A lysine on one of the target's helices stands out at this site: in the starting complex, aromatic and acidic side chains from the antibody's heavy chain gather around it. The target is a DUF5615 domain-containing protein from Hymenobacteraceae, and the binder is an antibody Fv.

Target sequence: MKVICDVHIPLRLVTYFNKQGVHAEHVNNLPDKYFTTDKVISEYADKNDLVVITKDIDFRNSYYIKNSPKKLIRICLGNLSTTEIITIINTHILFLIDIYQKFISFYIEVEREKILVLSS

Starting design: VH: QVQLVQSGAEVKKPGASVKVSCKASGYTFTDHWIHWVRQAPGQGLEWIGEFYPGDGDTNYNEKFKSKATMTVDTSTNTAYMELSSLRSEDTAVYYCASAVKLNGGSIITYWGQGTLVTVSS VL: DIQMTQSPSSLSASVGDRVTITCSASSSVSRVYWYQQKPGKAPKLLIYDTSKLESGVPSRFSGSGSGTDYTFTISSLQPEDIATYYCQQSSPDTVTFGQGTKVEIK

Folding the sequences together gives this model.
Amino acid sequence: MKVICDVHIPLRLVTYFNKQGVHAEHVNNLPDKYFTTDKVISEYADKNDLVVITKDIDFRNSYYIKNSPKKLIRICLGNLSTTEIITIINTHILFLIDIYQKFISFYIEVEREKILVLSS
Amino acid sequence: QVQLVQSGAEVKKPGASVKVSCKASGYTFTDHWIHWVRQAPGQGLEWIGEFYPGDGDTNYNEKFKSKATMTVDTSTNTAYMELSSLRSEDTAVYYCASAVKLNGGSIITYWGQGTLVTVSS
Amino acid sequence: DIQMTQSPSSLSASVGDRVTITCSASSSVSRVYWYQQKPGKAPKLLIYDTSKLESGVPSRFSGSGSGTDYTFTISSLQPEDIATYYCQQSSPDTVTFGQGTKVEIK
């Protein structure tokens, strides 16, 4: 699985993904860094078969309205610490990888108690 | 040319502790997980745990959480495992191994030669 | 915790025979790994990600399966294949080995 994390995703989660052998990039590694627009992020992700990892509802709207990004995971965890976010992702990472391998397009919400596959 | 060289065989009495070393070479020590696996005489492989030298992260088999302590020294590229409160059931060959993960799965590629720990009264 | 059960526990076959070992998981797993261990030696990785051969491993070794049921095959048993074979699964924080299958030549 390959992912790109938007500016609001902790760098420790990017490190976590790479330790698990999931290729992970952060938007700050792109030329425009934290100024990179949602459109540019989505286009880059679709070109490189990356899942966009975000907290931002605007990516959800773009997924449904513009059919981009093709592969989207939204973290819906509110006030949790970075450690707690990583723990929840770790519980579900193999399932997320399976979805990535089976589907060319999907939208997933990650909540404290569950993972919701809302489109595939 | 990846190599894991372990410390020599140990004989201990019940209740003692032992510390096994595992010196790694031929790769970037902080980029791989170090696993510890034991094998009692005539028995199968039993996973003890894994350590990531890059950030100190650990995962232990629940069975070994109170028995084993994994550490590393990144200045010498050496991993260590200490076993406490040794019992005769702890008599085994102890392996270190180097692994990378791919899509969440551990690929345990390079193995040390093993260290025999014998616990006898 | 996921248990991995190998079958058979041991087998005896002739040179040139097809040998099949199964590994059954207590719940669904995504992929399995296979190791060979010769007497007095460390284990050696043969197959990763269920079906991919590790570099330098002969093509007579193969793996397949999904869900809870996985298979390791030696298409034509050779004398140097006398060993114990282990399956392994892993989650991001746990590794589990099967109990092993001892392969002998008749």
């Amino acid at each position: 699985m390959k992912v790109i994390c938007d500016v609001h995703i902790p760098l420790r989660l990017v490190t976590y993904f790479n330790k698990q052998g999931v290729h992970a990039e952060h938007v700050n590694n792109l030329p425009d860094k934290y100024f990179t627009t949602d459109k540019v992020i989505s286009e880059y992700a679709d070109k490189n078969d990356l899942v966009v990892i975000t907290k931002d509802i605007d990516f959800r709207n773009s997924y449904y309205i513009k059919n981009s990004p093709k592969k989207l995971i939204r973290i819906c965890l509110g006030n949790l610490s970075t450690t707690e976010i990583i723990t929840i992702i770790n519980t579900h990472i193999l399932f997320l990888i399976d979805i990535y391998q089976k589907f060319i397009s999907f939208y997933i919400e990650v909540e404290r108690e569950k993972i919701l596959v809302l489109s595939s | 040319q990846v190599q894991l060289v372990q410390s020599g065989a140990e004989v201990k009495k019940p209740g003692a502790s032992v510390k096994v070393s595992c010196k790694a070479s031929g790769y970037t020590f902080t980029d791989h997980w170090i696993h510890w696996v034991r094998q009692a005489p005539g028995q199968g492989l039993e996973w003890i745990g894994e350590f990531y030298p890059g950030d100190g992260d650990t995962n232990y088999n629940e069975k070994f959480k109170s028995k084993a302590t994994m550490t590393v020294d990144t200045s010498t590229n050496t991993a260590y495992m200490e076993l406490s409160s040794l019992r005769s059931e702890d008599t085994a060959v102890y392996y270190c191994a180097s692994a990378v993960k791919l899509n969440g799965g551990s690929i345990i590629t390079y193995w040390g030669q093993g260290t025999l720990v014998t616990v006898s009264s | 915790d996921i248990q991995m059960t190998q079958s058979p526990s041991s087998l005896s076959a002739s040179v040139g025979d097809r040998v099949t070992i199964t590994c059954s998981a207590s719940s669904s797993v995504s992929r399995v790994y296979w190791y060979q261990q010769k007497p007095g030696k460390a284990p050696k990785l043969l197959i990763y990600d269920t079906s991919k051969l590790e570099s330098g491993v002969p093509s007579r070794f193969s793996g397949s399966g999904s869900g809870t049921d996985y298979t390791f095959t030696i298409s034509s048993l050779q004398p140097e294949d006398i060993a114990t074979y282990y399956c392994q699964q892993s989650s991001p924080d746990t590794v589990t080995f099967g109990q092993g299958t001892k392969v002998e030549i008749k």

Every structure and binding outcome here comes from computation, with nothing measured by experiment. Binder residues are marked heavy or light and numbered sequentially along each chain. Each mutant is built on and compared with the working design, the best so far.

Problem: What does heavy Asn103→Lys, in CDR-H3, do?

Solution: It brings a large predicted loss. The asparagine hydrogen-bonds to the backbone of target Met1, pairs its main chain with those of Gln20 and Gly21, and rests against Ile97. The mutant cannot be placed reliably on the target, perhaps because a long, charged side chain fits poorly among these backbone groups. Asparagine stays.

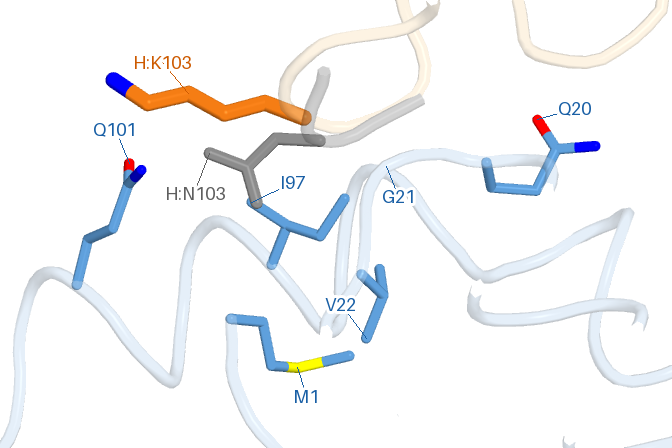
Heavy Asn103→Lys, with the old side chain gray, the new one orange, and target Met1, Gln20, Gly21, Val22, Ile97 and Gln101 blue. These views use one predicted model apiece and draw its polar contacts as dashes; the text follows the consensus of the predictions, so the two can differ.

Problem: How does heavy Lys101→His fare in the same loop?

Solution: Computed binding goes down. Lysine lies against target Gln20, and histidine keeps that contact while adding a hydrogen bond to it. The contacts therefore do not explain the loss, though lysine's charge or flexibility may matter. Lysine is retained.

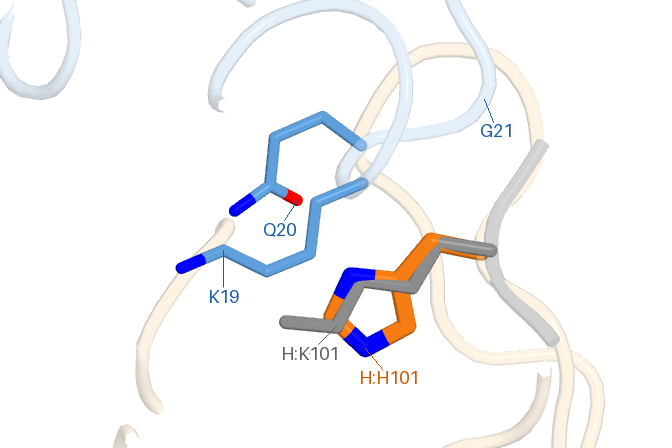
Heavy Lys101→His beside target Lys19, Gln20 and Gly21.

Problem: What follows from heavy Asp57→Trp in CDR-H2?

Solution: Predicted binding is improved. Aspartate forms a salt bridge with target Lys19, whereas tryptophan lies against Lys19, Tyr16 and Ile86. Heavy Lys101 also gains a hydrogen bond to target Gln20. The broad indole probably buries enough nonpolar surface to repay the lost salt bridge, especially as heavy Asp55 still offers the target lysine a countercharge. Heavy Trp57 enters the working design.

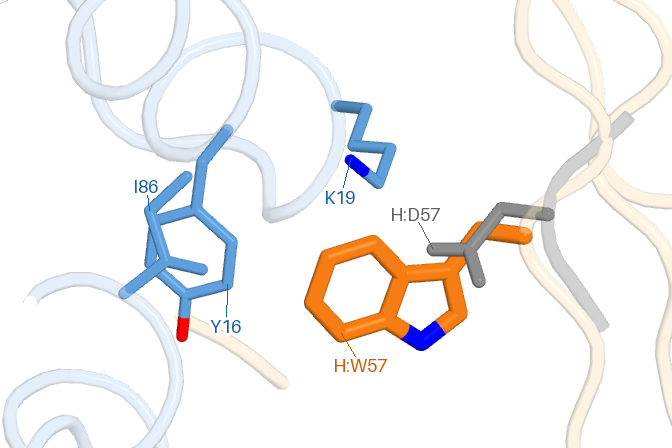
Heavy Asp57→Trp with target Tyr16, Lys19 and Ile86.

Problem: What happens when heavy Trp33→Asp in CDR-H1 accompanies light Pro92→Leu in CDR-L3?

Solution: The pair is strongly disfavored by the calculation. Heavy Trp33 leans on target Lys19 and hydrogen-bonds to its backbone, while light Pro92 meets the helix bearing target Leu94. The mutant has no dependable binding geometry. Aspartate lacks both tryptophan's ring and its side-chain hydrogen-bond donor, a plausible cause, but this comparison cannot separate the mutations. Neither is adopted from it.

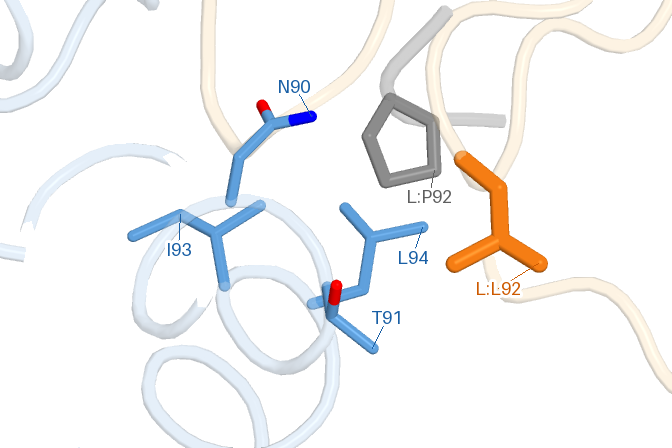
Light Pro92→Leu near target Asn90, Thr91, Ile93 and Leu94, with the mutant laid onto the earlier design's pose.

Problem: What is the effect of heavy Tyr52→Ser in CDR-H2?

Solution: Computed binding falls sharply. Tyrosine flanks target Lys19, and with serine the antibody's placement becomes uncertain. A lysine carries a long hydrocarbon stem beneath its charge, which a ring can probably cover far better than a small hydroxyl side chain. Tyrosine remains.

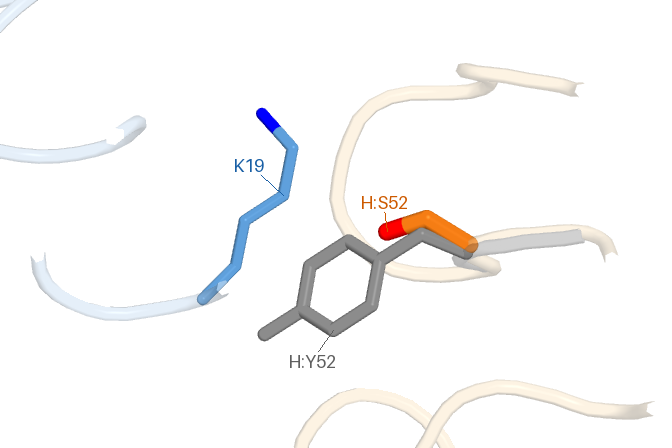
Heavy Tyr52→Ser at target Lys19, with the mutant superimposed on the earlier pose.

Problem: Does heavy Asp55→Asn, also in CDR-H2, make a difference?

Solution: It is predicted to diminish binding greatly. Aspartate touches target Lys19 and forms a salt bridge with it, while the mutant yields no trustworthy complex. Asparagine is nearly the same size but neutral, so the missing charge is the likely reason. The working design keeps aspartate.

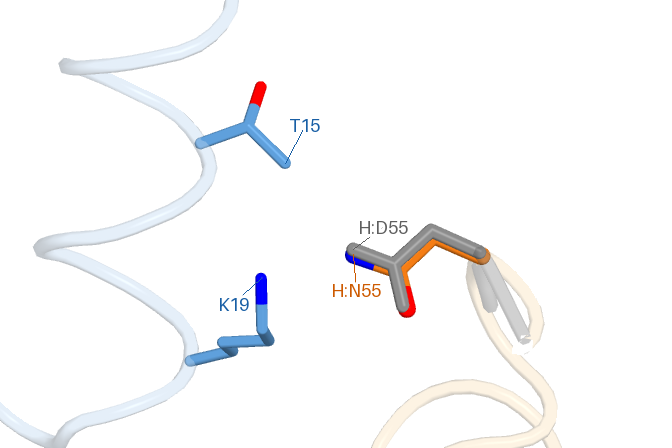
Heavy Asp55→Asn near target Thr15 and Lys19, with the mutant laid onto the earlier pose.

Problem: How do heavy Leu102→Asn in CDR-H3 and light Ser91→Gly in CDR-L3 perform together?

Solution: They give a predicted gain. Before and after, heavy position 102 only grazes target Gln20 and Gly21, and light position 91 just brushes target Leu94. These contacts offer no explanation. The loops may adopt their bound shapes more easily, but neither mutation can be credited alone. Both are carried forward.

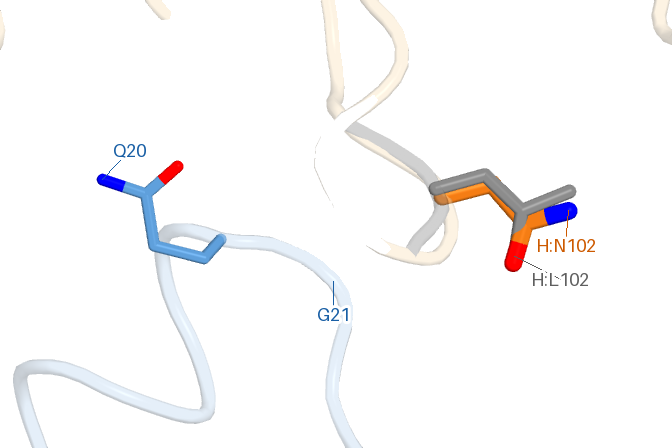
Heavy Leu102→Asn beside target Gln20 and Gly21.

Problem: What does light Pro92→Leu do on its own?

Solution: Computed binding goes up. In the working design proline contacts target Leu94, while leucine reaches Gln20, Asn90 and Ile93 as well. Light Asp93 loses its hydrogen bond to target Asn90, but the wider packing apparently outweighs that. This points to heavy Trp33→Asp as the trouble in the earlier pair, although the background has since changed. Light Leu92 is kept.

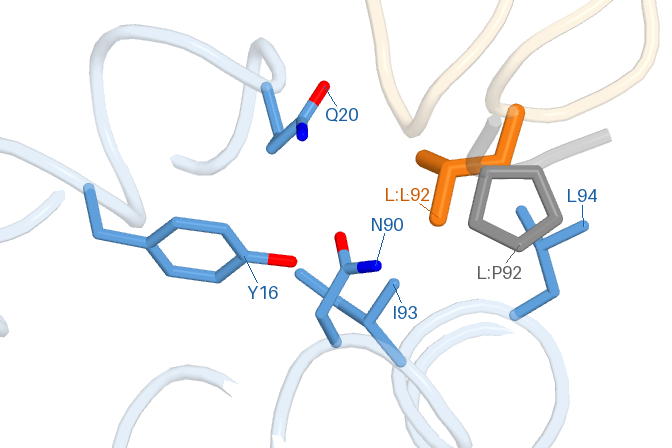
Light Pro92→Leu among target Tyr16, Gln20, Asn90, Ile93 and Leu94.

Problem: What comes of combining heavy Tyr52→Ile with heavy Asp55→Asn?

Solution: Predicted binding is greatly reduced. The ring and the negative charge next to target Lys19 disappear together, and no reliable arrangement emerges. Since the asparagine mutation already causes a large predicted loss alone, isoleucine's share is unknown. Both are dropped.

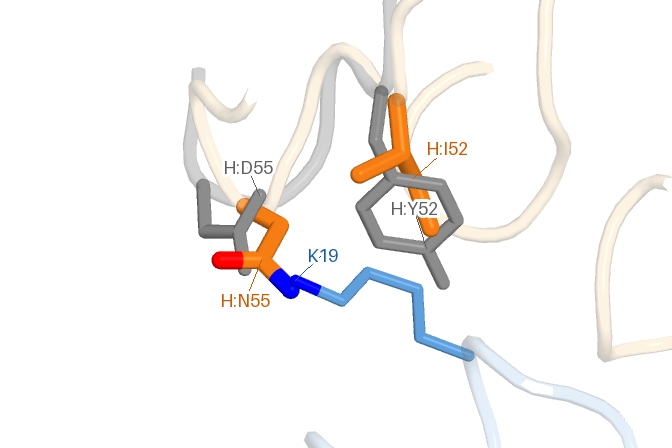
Heavy Tyr52→Ile and Asp55→Asn at target Lys19, with the mutant superimposed on the earlier pose.

Problem: How does the design respond to heavy Gly104→Ser in CDR-H3?

Solution: The calculation disfavors it. Both residues make the same main-chain hydrogen bond with target Gln20, so the contacts leave the result unexplained. Glycine may permit a backbone shape or close approach that a side chain hinders, and it stays.

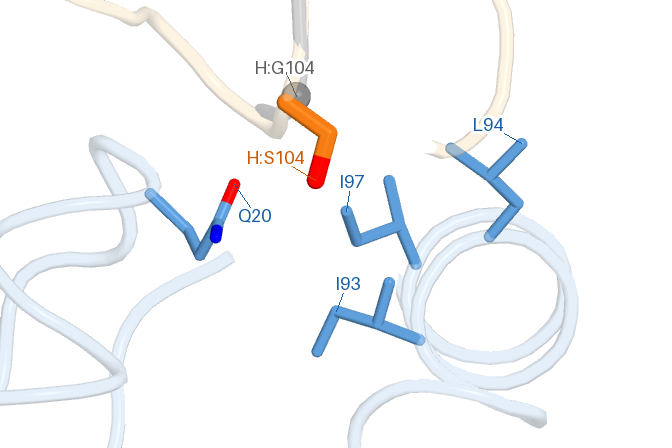
Heavy Gly104→Ser with target Gln20, Ile93, Leu94 and Ile97.

Problem: What results from heavy Asn103→Arg?

Solution: Computed binding drops steeply. Asparagine at this stage bonds to the backbones of target Met1 and Gly21 and sits against Ile97. Arginine retains only a glancing contact with Gly21. Like lysine, it is probably too long for a place that suits a compact amide, and it is set aside.

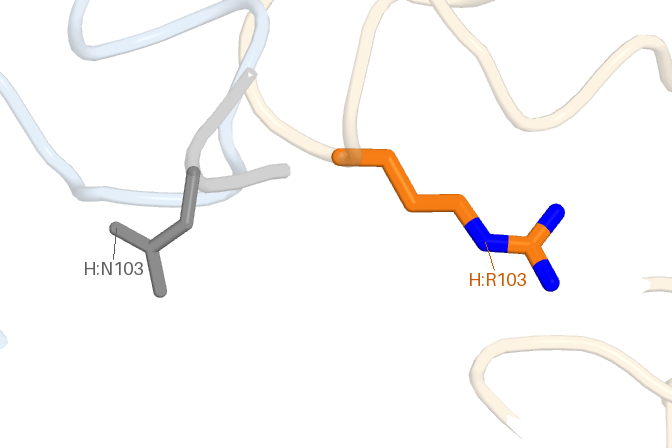
Heavy Asn103→Arg, with the old binder laid onto the new pose and no target residue close enough to draw.

Problem: Where do heavy Trp33→Leu and heavy Gly104→Glu together leave the design?

Solution: The result is a large predicted loss. The original residues hydrogen-bond to the target backbone at Lys19 and Gln20, respectively, and the mutant's position is too uncertain to assign contacts. Leucine cannot donate a side-chain hydrogen bond, and glutamate adds bulk and charge, so either could be responsible. Neither is kept.

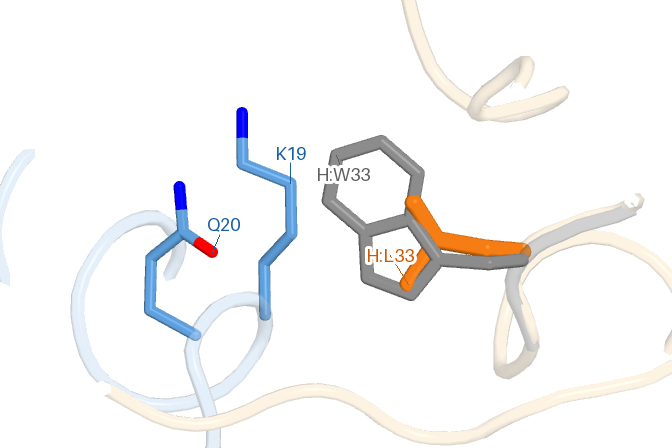
Heavy Trp33→Leu near target Lys19 and Gln20, with the mutant laid onto the earlier pose.

Problem: How does heavy Gly104→Glu behave alone?

Solution: It is strongly disfavored by the calculation. Glutamate gains contact with target Leu94 but gives up the main-chain bond to Gln20, and heavy Asn103 loses its own to target Gly21. Taken with serine, this suggests that the loop has little room for a side chain here. The mutation could account for the preceding loss, leaving heavy Trp33→Leu unresolved. Glycine is retained.

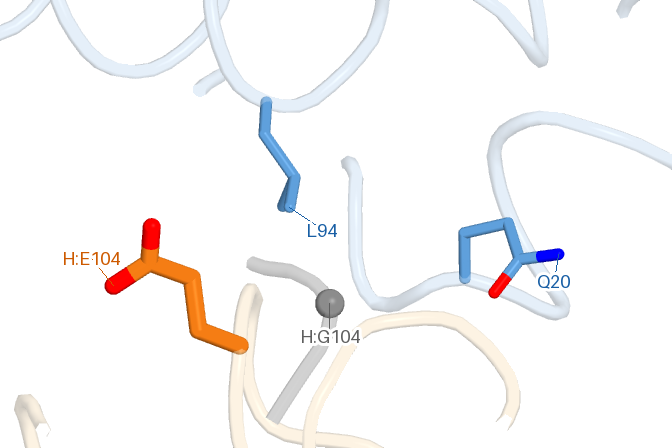
Heavy Gly104→Glu with target Gln20 and Leu94.

Problem: What does heavy Asn103→Lys do in the present working design?

Solution: Predicted binding is again much reduced. The antibody takes a different pose, with lysine against target Asn18 in place of asparagine's contacts with Met1, Gly21 and Ile97. The mutations adopted elsewhere apparently do nothing to accommodate a long cation here. Asparagine stays.

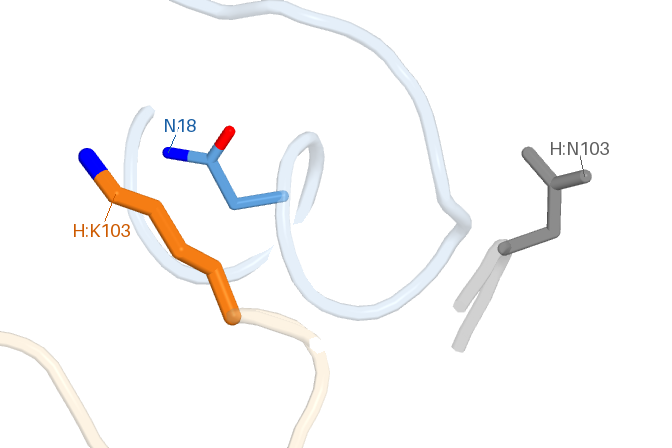
Heavy Asn103→Lys beside target Asn18, with the old binder laid onto the new pose.

The best design carries heavy Asp57→Trp and Leu102→Asn with light Ser91→Gly and Pro92→Leu. Its predicted binding is greatly improved over the start, and its interface is modelled with confidence.

Final design: VH: QVQLVQSGAEVKKPGASVKVSCKASGYTFTDHWIHWVRQAPGQGLEWIGEFYPGDGWTNYNEKFKSKATMTVDTSTNTAYMELSSLRSEDTAVYYCASAVKNNGGSIITYWGQGTLVTVSS VL: DIQMTQSPSSLSASVGDRVTITCSASSSVSRVYWYQQKPGKAPKLLIYDTSKLESGVPSRFSGSGSGTDYTFTISSLQPEDIATYYCQQSGLDTVTFGQGTKVEIK

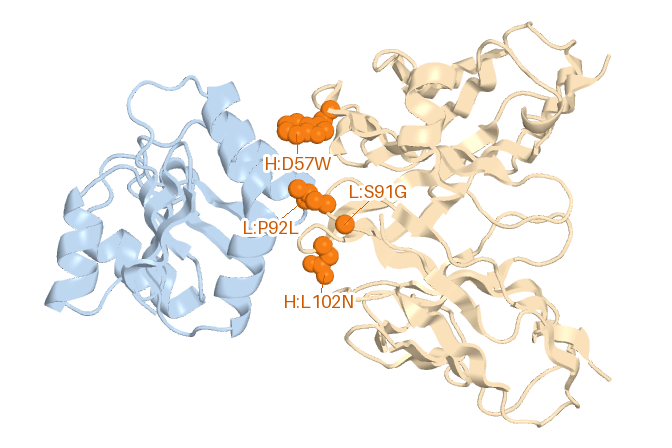
The whole final complex, with the target pale blue, the binder pale orange and the side chains that differ from the start as orange spheres.

The predictions favor a binder that surrounds target Lys19 with aromatic rings and a negative charge: heavy Trp33 and Tyr52 alongside it, and heavy Asp55 for the salt bridge. At heavy position 57 they prefer tryptophan to another acid, extending the final interface over target Tyr16, Ile86 and Asn90. At light position 92 they favor leucine's branched, nonpolar side chain against target Ile93 and Leu94.

In CDR-H3, the calculation favors close backbone pairing with target Gln20 and Gly21, through heavy Gly104 and the compact heavy Asn103, with heavy Lys101 also bonding to Gln20. Heavy Asn102 and light Gly91 are favored as a pair, for reasons the contacts do not reveal. The changes to avoid, by these predictions, are neutralizing heavy Asp55, shrinking heavy Tyr52 to serine, placing histidine at heavy 101 or a long cation at heavy 103, and adding a side chain at heavy 104.